Biochemist: The target is a pyridoxamine 5'-phosphate oxidase N-terminal domain-containing protein from Desulfobacterales.

Target sequence: MRLSGSSKAPAAPVGPDARRDAAMALIRAQLTMVLATGTEAPWAAPVYYVYAAPGFYFFSSPQSRHIEQALHSGSAAATIFADSRQWEDIQGLQMSGTIEAVIRRMDQISAIGRFLVKFPFARPFLQADPAASDTQPYVGDRVRIYAFLPQAIYYVNNRLGFGQRTLVDLK

Starting minibinder: MSEDDEFMERFLKIMLDILEDNLENFDDDDDDGEDDEEVYDLLMDVYDMAKRLYERYKRMRDR

Computed backbone of the complex, before any changes:
Amino acid sequence: MRLSGSSKAPAAPVGPDARRDAAMALIRAQLTMVLATGTEAPWAAPVYYVYAAPGFYFFSSPQSRHIEQALHSGSAAATIFADSRQWEDIQGLQMSGTIEAVIRRMDQISAIGRFLVKFPFARPFLQADPAASDTQPYVGDRVRIYAFLPQAIYYVNNRLGFGQRTLVDLK
Amino acid sequence: MSEDDEFMERFLKIMLDILEDNLENFDDDDDDGEDDEEVYDLLMDVYDMAKRLYERYKRMRDR
């Protein structure tokens, strides 16, 4: 096998622990996940997400097509992929599962905190002291927090072989 | 201010709306026992962080 000669190319993750670690690194690095919903009229929608075991948390309107379809059918699929100009470096996750609204206060707070840490706009701010300032609450249509709850997660990495998928456990 | 900055401002606003709802309803006993002082402190910490970020993006838009 001939590599393209990049000294930064990662070695293929061999073994279940290495694959789990690679999947977690991918999850931390990527910003969007594509949800696939609907059985008779399929739909795909990208969402920003954070991961907090066991779920992938994102914001959506309850009236969005992907939420309405997922709640109606009781099923959803999701994919997270790192694209690359070097096809050998392409890796991703293919997942099946469900979508649920996040109701518990602690889960909502945790998800928002993870969003603030993960996205680049929050990182410079994390070292500053909090400012005490009141903000009026908004009333009206609400975006909600939802979780994609995987039932199966497959890891794909082209350095492990084209077309191969390996079941992973993120626990 | 770019379109990406306007998106981030709106995204932070969504987060603030959710956090403010949690603050307004924190002592609601119907929510079944999540009025722990540790939970409140975390809520306030996350709220303060989100609010500071939102105000920075808002100021950049107003410039």
């Amino acid at each position: 096998m001939r590599l393209s000669g990049s000294s930064k190319a990662p070695a293929a993750p061999v073994g279940p622990d290495a694959r789990r670690d690679a999947a977690m690194a991918l999850i931390r690095a990527q910003l969007t996940m594509v949800l696939a919903t609907g059985t008779e009229a399929p739909w795909a929608a990208p969402v920003y997400y954070v991961y907090a075991a066991p779920g992938f948390y994102f914001f959506s309107s309850p009236q969005s097509r992907h939420i309405e379809q997922a709640l109606h059918s009781g099923s959803a699929a999701a994919t997270i992929f790192a694209d690359s100009r070097q096809w050998e470096d392409i890796q991703g996750l293919q997942m099946s599962g469900t979508i649920e609204a996040v109701i518990r206060r602690m889960d909502q707070i945790s998800a928002i905190g993870r969003f603030l840490v993960k996205f680049p706009f929050a990182r410079p701010f994390l070292q500053a002291d909090p400012a005490a300032s009141d903000t009026q609450p908004y009333v009206g249509d609400r975006v909600r927090i939802y979780a994609f709850l995987p039932q199966a997660i497959y890891y794909v990495n082209n350095r492990l072989g084209f077309g191969q998928r390996t079941l992973v456990d993120l626990k | 201010m770019s379109e990406d900055d306007e998106f981030m401002e709106r995204f932070l606003k969504i987060m603030l709306d959710i956090l403010e709802d949690n603050l307004e309803n924190f002592d609601d006993d119907d929510d079944d026992g999540e009025d722990d002082e540790e939970v409140y402190d975390l809520l306030m910490d996350v709220y303060d962080m989100a609010k500071r970020l939102y105000e920075r993006y808002k100021r950049m838009r107003d410039r």

Structural biologist: All structures and outcomes here are computed predictions, untested by experiment.

Biochemist: The first trial is L42->F, in the binder's second helix, where leucine rests against target M106 and I109. Does it raise binding?

Structural biologist: It doesn't; predicted binding falls sharply. No reliable bound arrangement emerges, perhaps because the rigid ring is too bulky for the space leucine fills. The starting design remains the running best.

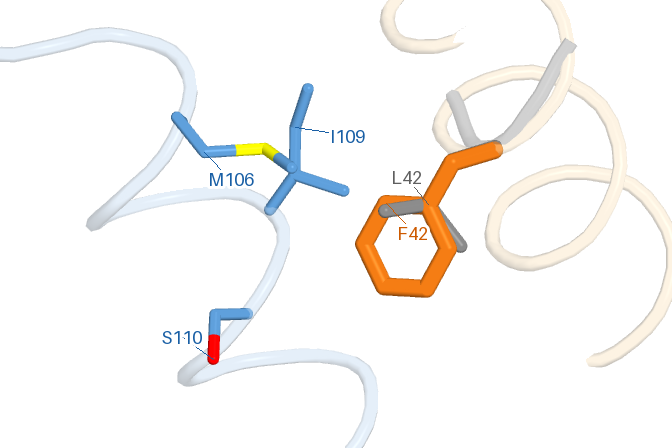
L42->F overlaid on the earlier pose, with the old side chain gray, the new one orange, and target M106, I109 and S110 blue. The close-ups each come from a single predicted structure, whose polar contacts are dashed; the description keeps to bonds found in a majority of the models.

Biochemist: Binder E24, in the first helix, has no lasting target contact. How would E24->D change the interaction?

Structural biologist: It is predicted to weaken it, leaving the binder's placement uncertain. Contacts don't explain this, though aspartate's poorer helix-forming tendency might.

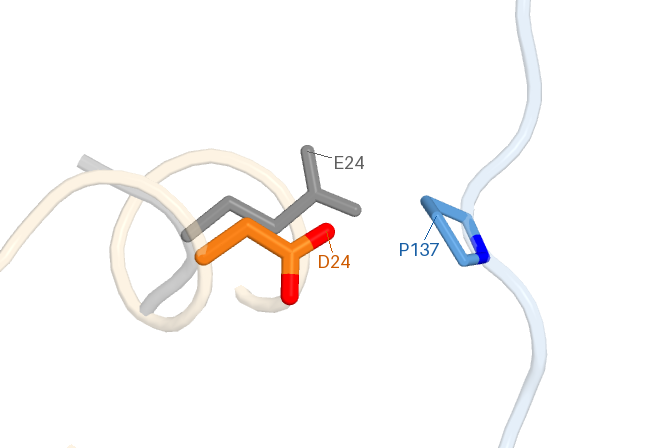
E24->D overlaid on the earlier pose, with target P137.

Biochemist: Binder M15, in the same helix, nestles among target F59, I112, F115 and L116. Rank M15->D against the running best.

Structural biologist: The running best is predicted to bind far more strongly. The variant finds no convincing pose, probably because burying a charge among hydrophobic side chains is costly.

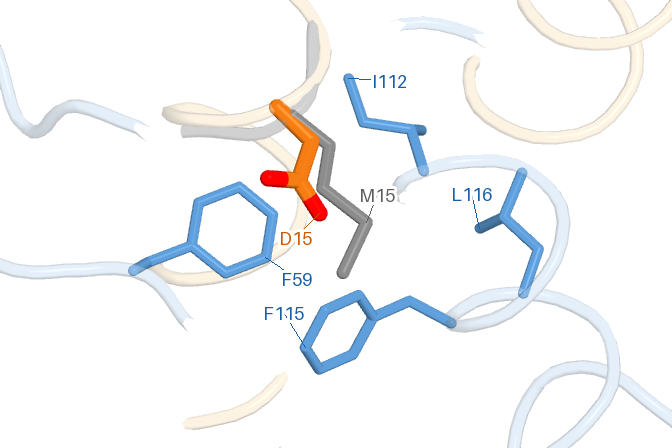
M15->D overlaid on the earlier pose, with target F59, I112, F115 and L116.

Biochemist: A turn away, binder F11 meets target F59, F115 and F121. Which way does F11->N shift affinity?

Structural biologist: Downward; predicted affinity drops steeply, with no dependable pose. A small polar amide presumably cannot replace a ring in this aromatic cluster.

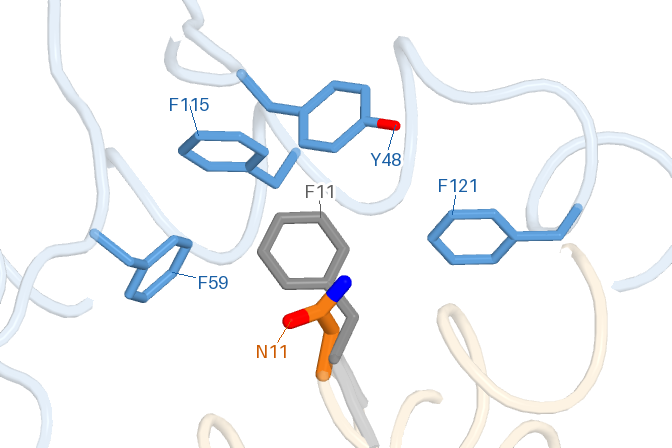
F11->N overlaid on the earlier pose, with target Y48, F59, F115 and F121.

Biochemist: M1, at the binder's tip, makes no consistent contact. Classify M1->S as affinity-enhancing, affinity-reducing or neutral.

Structural biologist: Affinity-enhancing in the prediction, so it becomes the running best. The binder repositions, but serine makes no consistent contact either, leaving the gain unexplained.

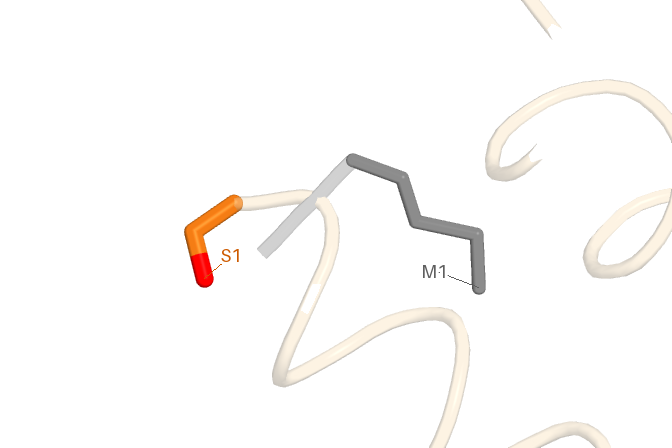
M1->S, with the old binder overlaid on the new pose and no target residue close enough to draw.

Biochemist: Next, I18->M comes with Y57->D. Binder I18, in the first helix, contacts target F59, I112 and I145; binder Y57, in the second, grazes target P120. Does the pair raise binding?

Structural biologist: No, it lowers predicted binding and is dropped. Methionine keeps isoleucine's partners and adds target V143, while aspartate skims target R123. The pose moves: binder E38 gains target M106, but binder F11, I14 and M15 lose target F119, F59 and F115, respectively. Those hydrophobic losses may outweigh the gains, though neither mutation can be blamed alone.

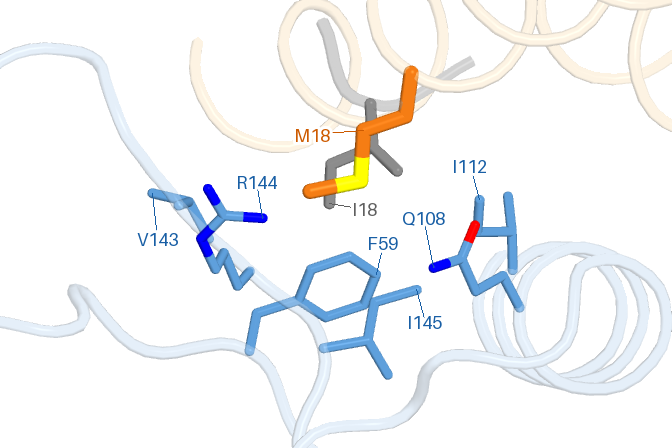
I18->M with target F59, Q108, I112, V143, R144 and I145.

Biochemist: D4, early in the binder's first helix, just brushes target L126. How would D4->Q change the interaction?

Structural biologist: It is expected to strengthen it, and carries forward. Glutamine lightly touches target R123 and P124, and in the shifted pose binder M8 meets target R123. The longer, neutral side chain may let this end settle better.

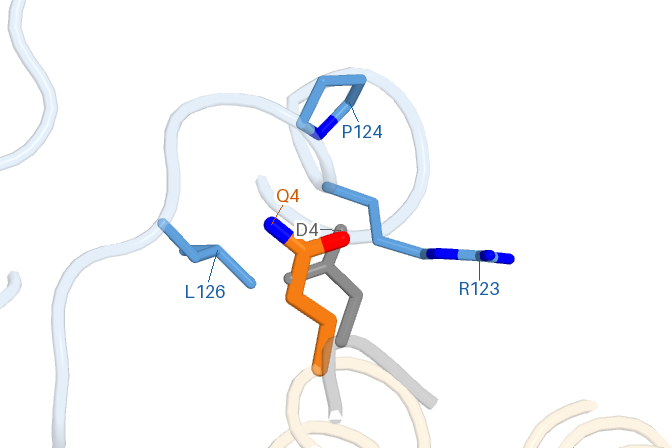
D4->Q with target R123, P124 and L126.

Biochemist: D30->E and E34->Y together alter the binder's connecting loop, where neither original residue holds a target contact. Which binds more strongly, the variant or the running best?

Structural biologist: The variant appears stronger in the prediction, and both mutations are kept. Binder E30 lies against target R105, and binder Y34 against target M106, although binder N22 and N25 lose their hydrogen bonds to that arginine. Covering the methionine with a ring plausibly helps, but the two contributions aren't separated.

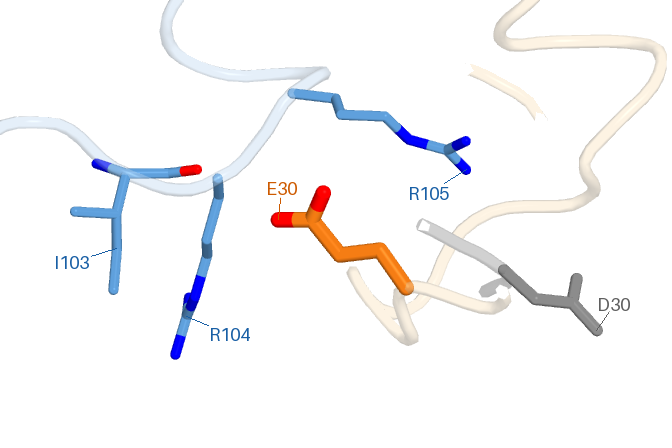
D30->E with target I103, R104 and R105.

Biochemist: Binder N22, late in the first helix, still hydrogen-bonds to target Q108. Predict the direction in which N22->L shifts affinity.

Structural biologist: Upward; computed affinity rises, making this the running best. Leucine gives up the hydrogen bond and leans on target R105 and Q108. Both have hydrocarbon stems beneath their polar tips, which likely suit a nonpolar neighbor.

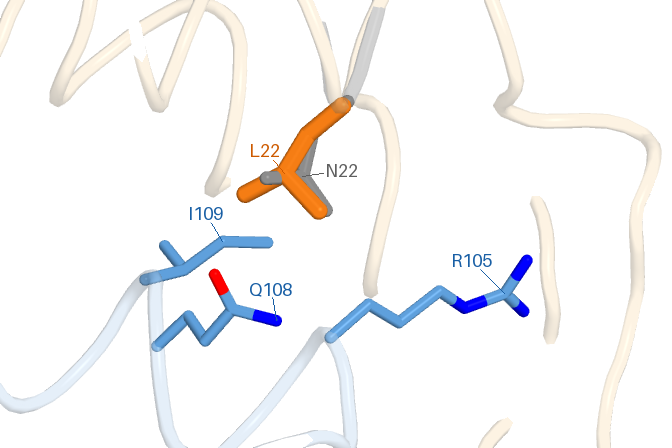
N22->L with target R105, Q108 and I109.

Biochemist: Binder M8, in the first helix, now touches target L126, while binder R56, in the second, has no regular partner. How do you classify M8->A with R56->M?

Structural biologist: As strongly affinity-reducing, by prediction. Neither new residue keeps hold of the target. Losing methionine's packing is a plausible cause, but removing the arginine could also matter.

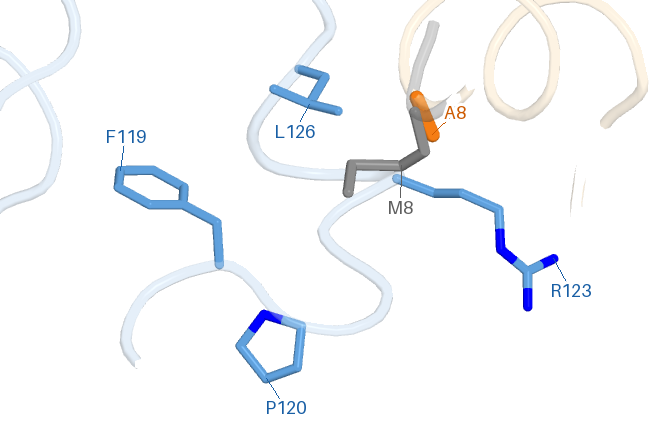
M8->A with target F119, P120, R123 and L126.

Biochemist: Now M8->A is paired with E3->A, at a first-helix position without a stable contact. Say whether that raises binding.

Structural biologist: It doesn't; modelled binding falls. The binder shifts, and its A8 touches target F121. Both pairs share M8->A, which suggests the longer side chain is useful, although neither trial isolates it.

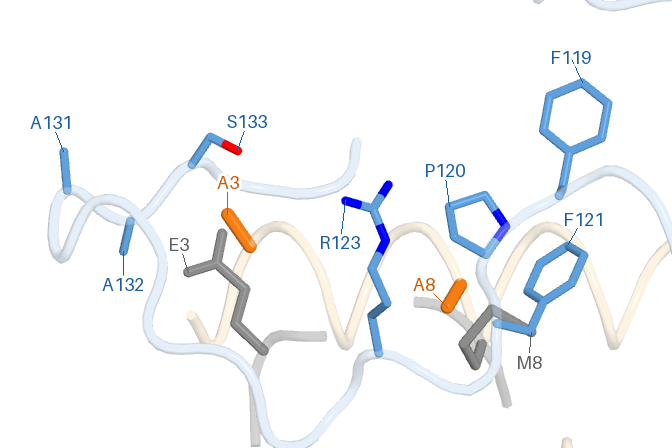
M8->A and E3->A with target F119, P120, F121, R123 and A131 to S133.

Biochemist: How would L22->S change the interaction, given that leucine sits against target R105 and Q108?

Structural biologist: It would greatly weaken predicted binding. Serine scarcely reaches target Q108. Elsewhere, binder I14 and V39 gain target Y138 and M106, while binder D32 and V46 lose target R104 and G113. With leucine also outperforming asparagine, this position seems to need nonpolar bulk.

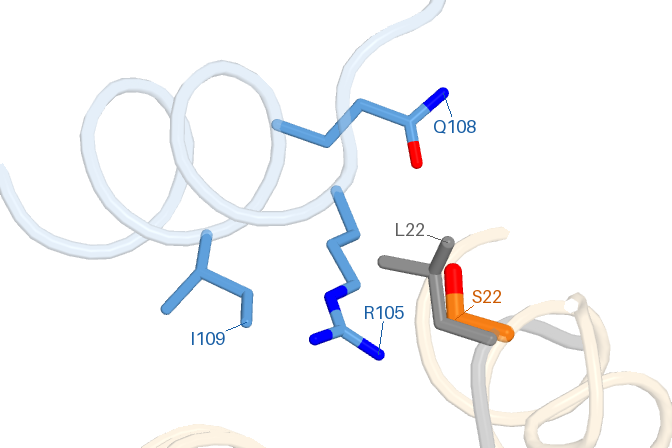
L22->S with target R105, Q108 and I109.

Biochemist: Binder Y57 now rests on target R123. Rank Y57->A against the running best.

Structural biologist: The running best has the stronger predicted binding. Alanine loses that contact, suggesting the ring offers the arginine a useful surface. Binder D32 also trades its backbone hydrogen bond with target R104 for packing against target R105.

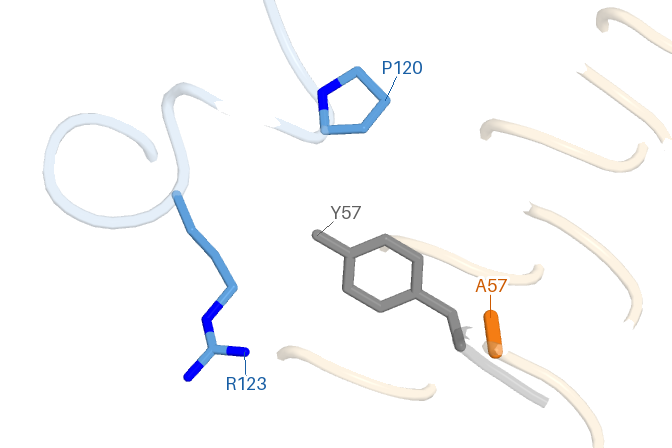
Y57->A with target P120 and R123.

Biochemist: Binder D45, in the second helix, has no persistent target partner. Which way does D45->S move affinity?

Structural biologist: Neither way; predicted affinity is about unchanged, and the running best stands. Serine doesn't engage the target either, which may explain the tolerance. Binder M8 picks up target R123 without evident benefit.

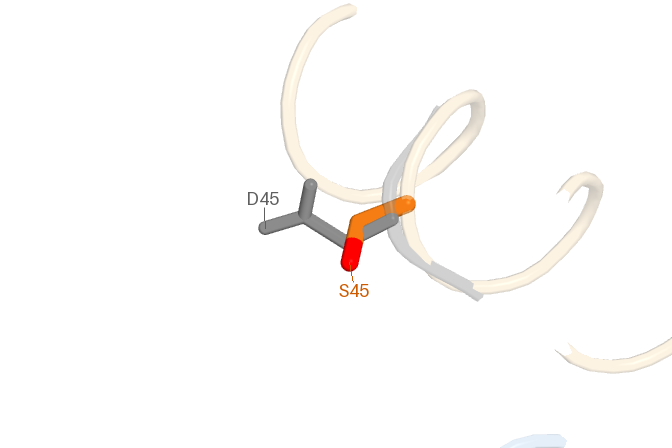
D45->S, with no target residue close enough to draw.

Biochemist: Binder F7, in the first helix, contacts target Y48, L126, A128 and D129. Is F7->N enhancing, reducing or neutral?

Structural biologist: Neutral for predicted affinity, and it isn't kept. Asparagine retains only target A128. The ring's contacts, mostly with a target loop, may contribute less than their extent suggests.

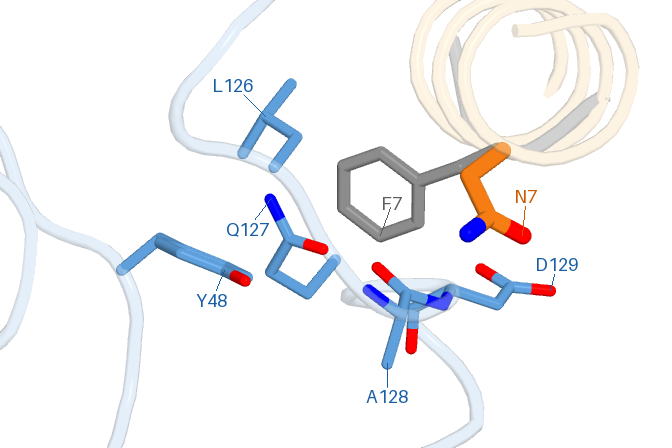
F7->N with target Y48, L126, Q127, A128 and D129.

Biochemist: Binder L43, in the second helix, sits against target I109. Does L43->R raise binding?

Structural biologist: No, predicted binding drops greatly. Arginine still touches target I109, and binder L22 now does too, so contacts alone don't explain the loss. A positive charge may be unwelcome beside this hydrophobic residue and near target R105.

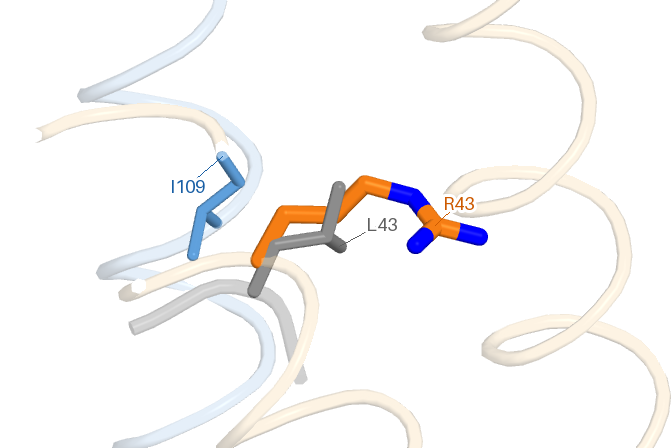
L43->R with target I109.

Biochemist: And how would L43->E, replacing the same leucine beside target I109, change the interaction?

Structural biologist: It is predicted to weaken it. Glutamate keeps that contact and forms a salt bridge with target R105, to which binder L22 and N25 gain backbone hydrogen bonds. However, binder D32 and D36 lose their bridges to that arginine, and D32 its backbone bond to target R104. The new bridge seems to displace existing ones, and either charge appears to suit this site less than leucine.

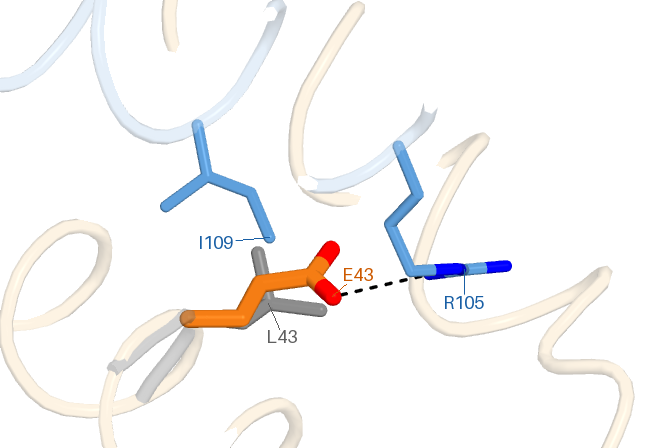
L43->E with target R105 and I109.

Biochemist: Farther along that helix, binder M49 touches target L116. Which binds more strongly, M49->F or the running best?

Structural biologist: Neither; their predicted binding looks equivalent, so methionine stays. The ring still meets target L116, while binder V46 loses target I112 and G113. Any benefit from extra bulk may be offset by looser packing nearby.

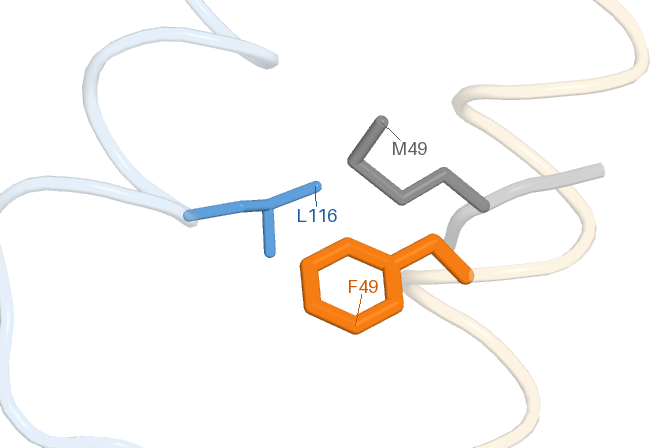
M49->F with target L116.

Biochemist: Which design is best overall?

Structural biologist: The one carrying M1->S, D4->Q, N22->L, D30->E and E34->Y. It is predicted to bind far better than the start, with a confidently modelled interface.

Final sequence: SSEQDEFMERFLKIMLDILEDLLENFDDDEDDGYDDEEVYDLLMDVYDMAKRLYERYKRMRDR

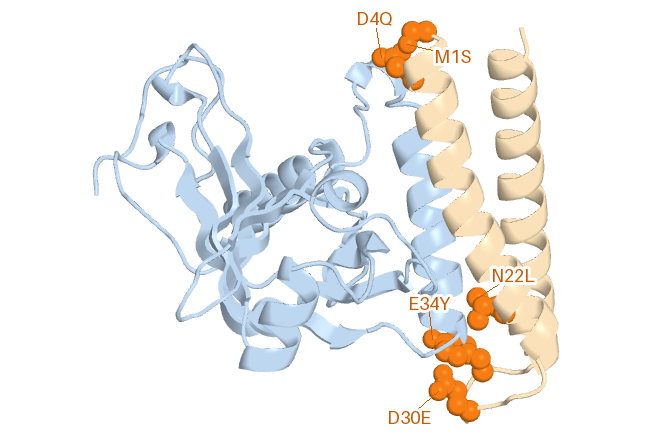
The final complex, with the target pale blue, the binder pale orange, and side chains that differ from the start as orange spheres.

Biochemist: So what does this target want from a binder?

Structural biologist: The predictions favor a hydrophobic face spanning both helices. On the first, an aromatic ring at binder position 11 and nonpolar side chains at 14, 15 and 18 cover the patch around target F59, I112 and F115. On the second, leucines at 42 and 43 meet target I109, and binder V46, M49, A50 and L53 extend the face toward target L116.

Around that core, they favor leucine at binder position 22, tyrosine at 57, glutamine at 4 and probably methionine at 8, plus serine at 1 for unclear reasons. Binder D29, D32 and D36 surround target R105 with salt bridges, and binder Y34, favored together with E30, covers target M106. Binder positions 7, 45 and 49 tolerate the replacements tried.

They disfavor small polar or charged residues at binder positions 11, 15 and 22, either charge at 43, phenylalanine at 42 and aspartate at 24. A new contact needs weighing against whatever packing or salt bridges it displaces.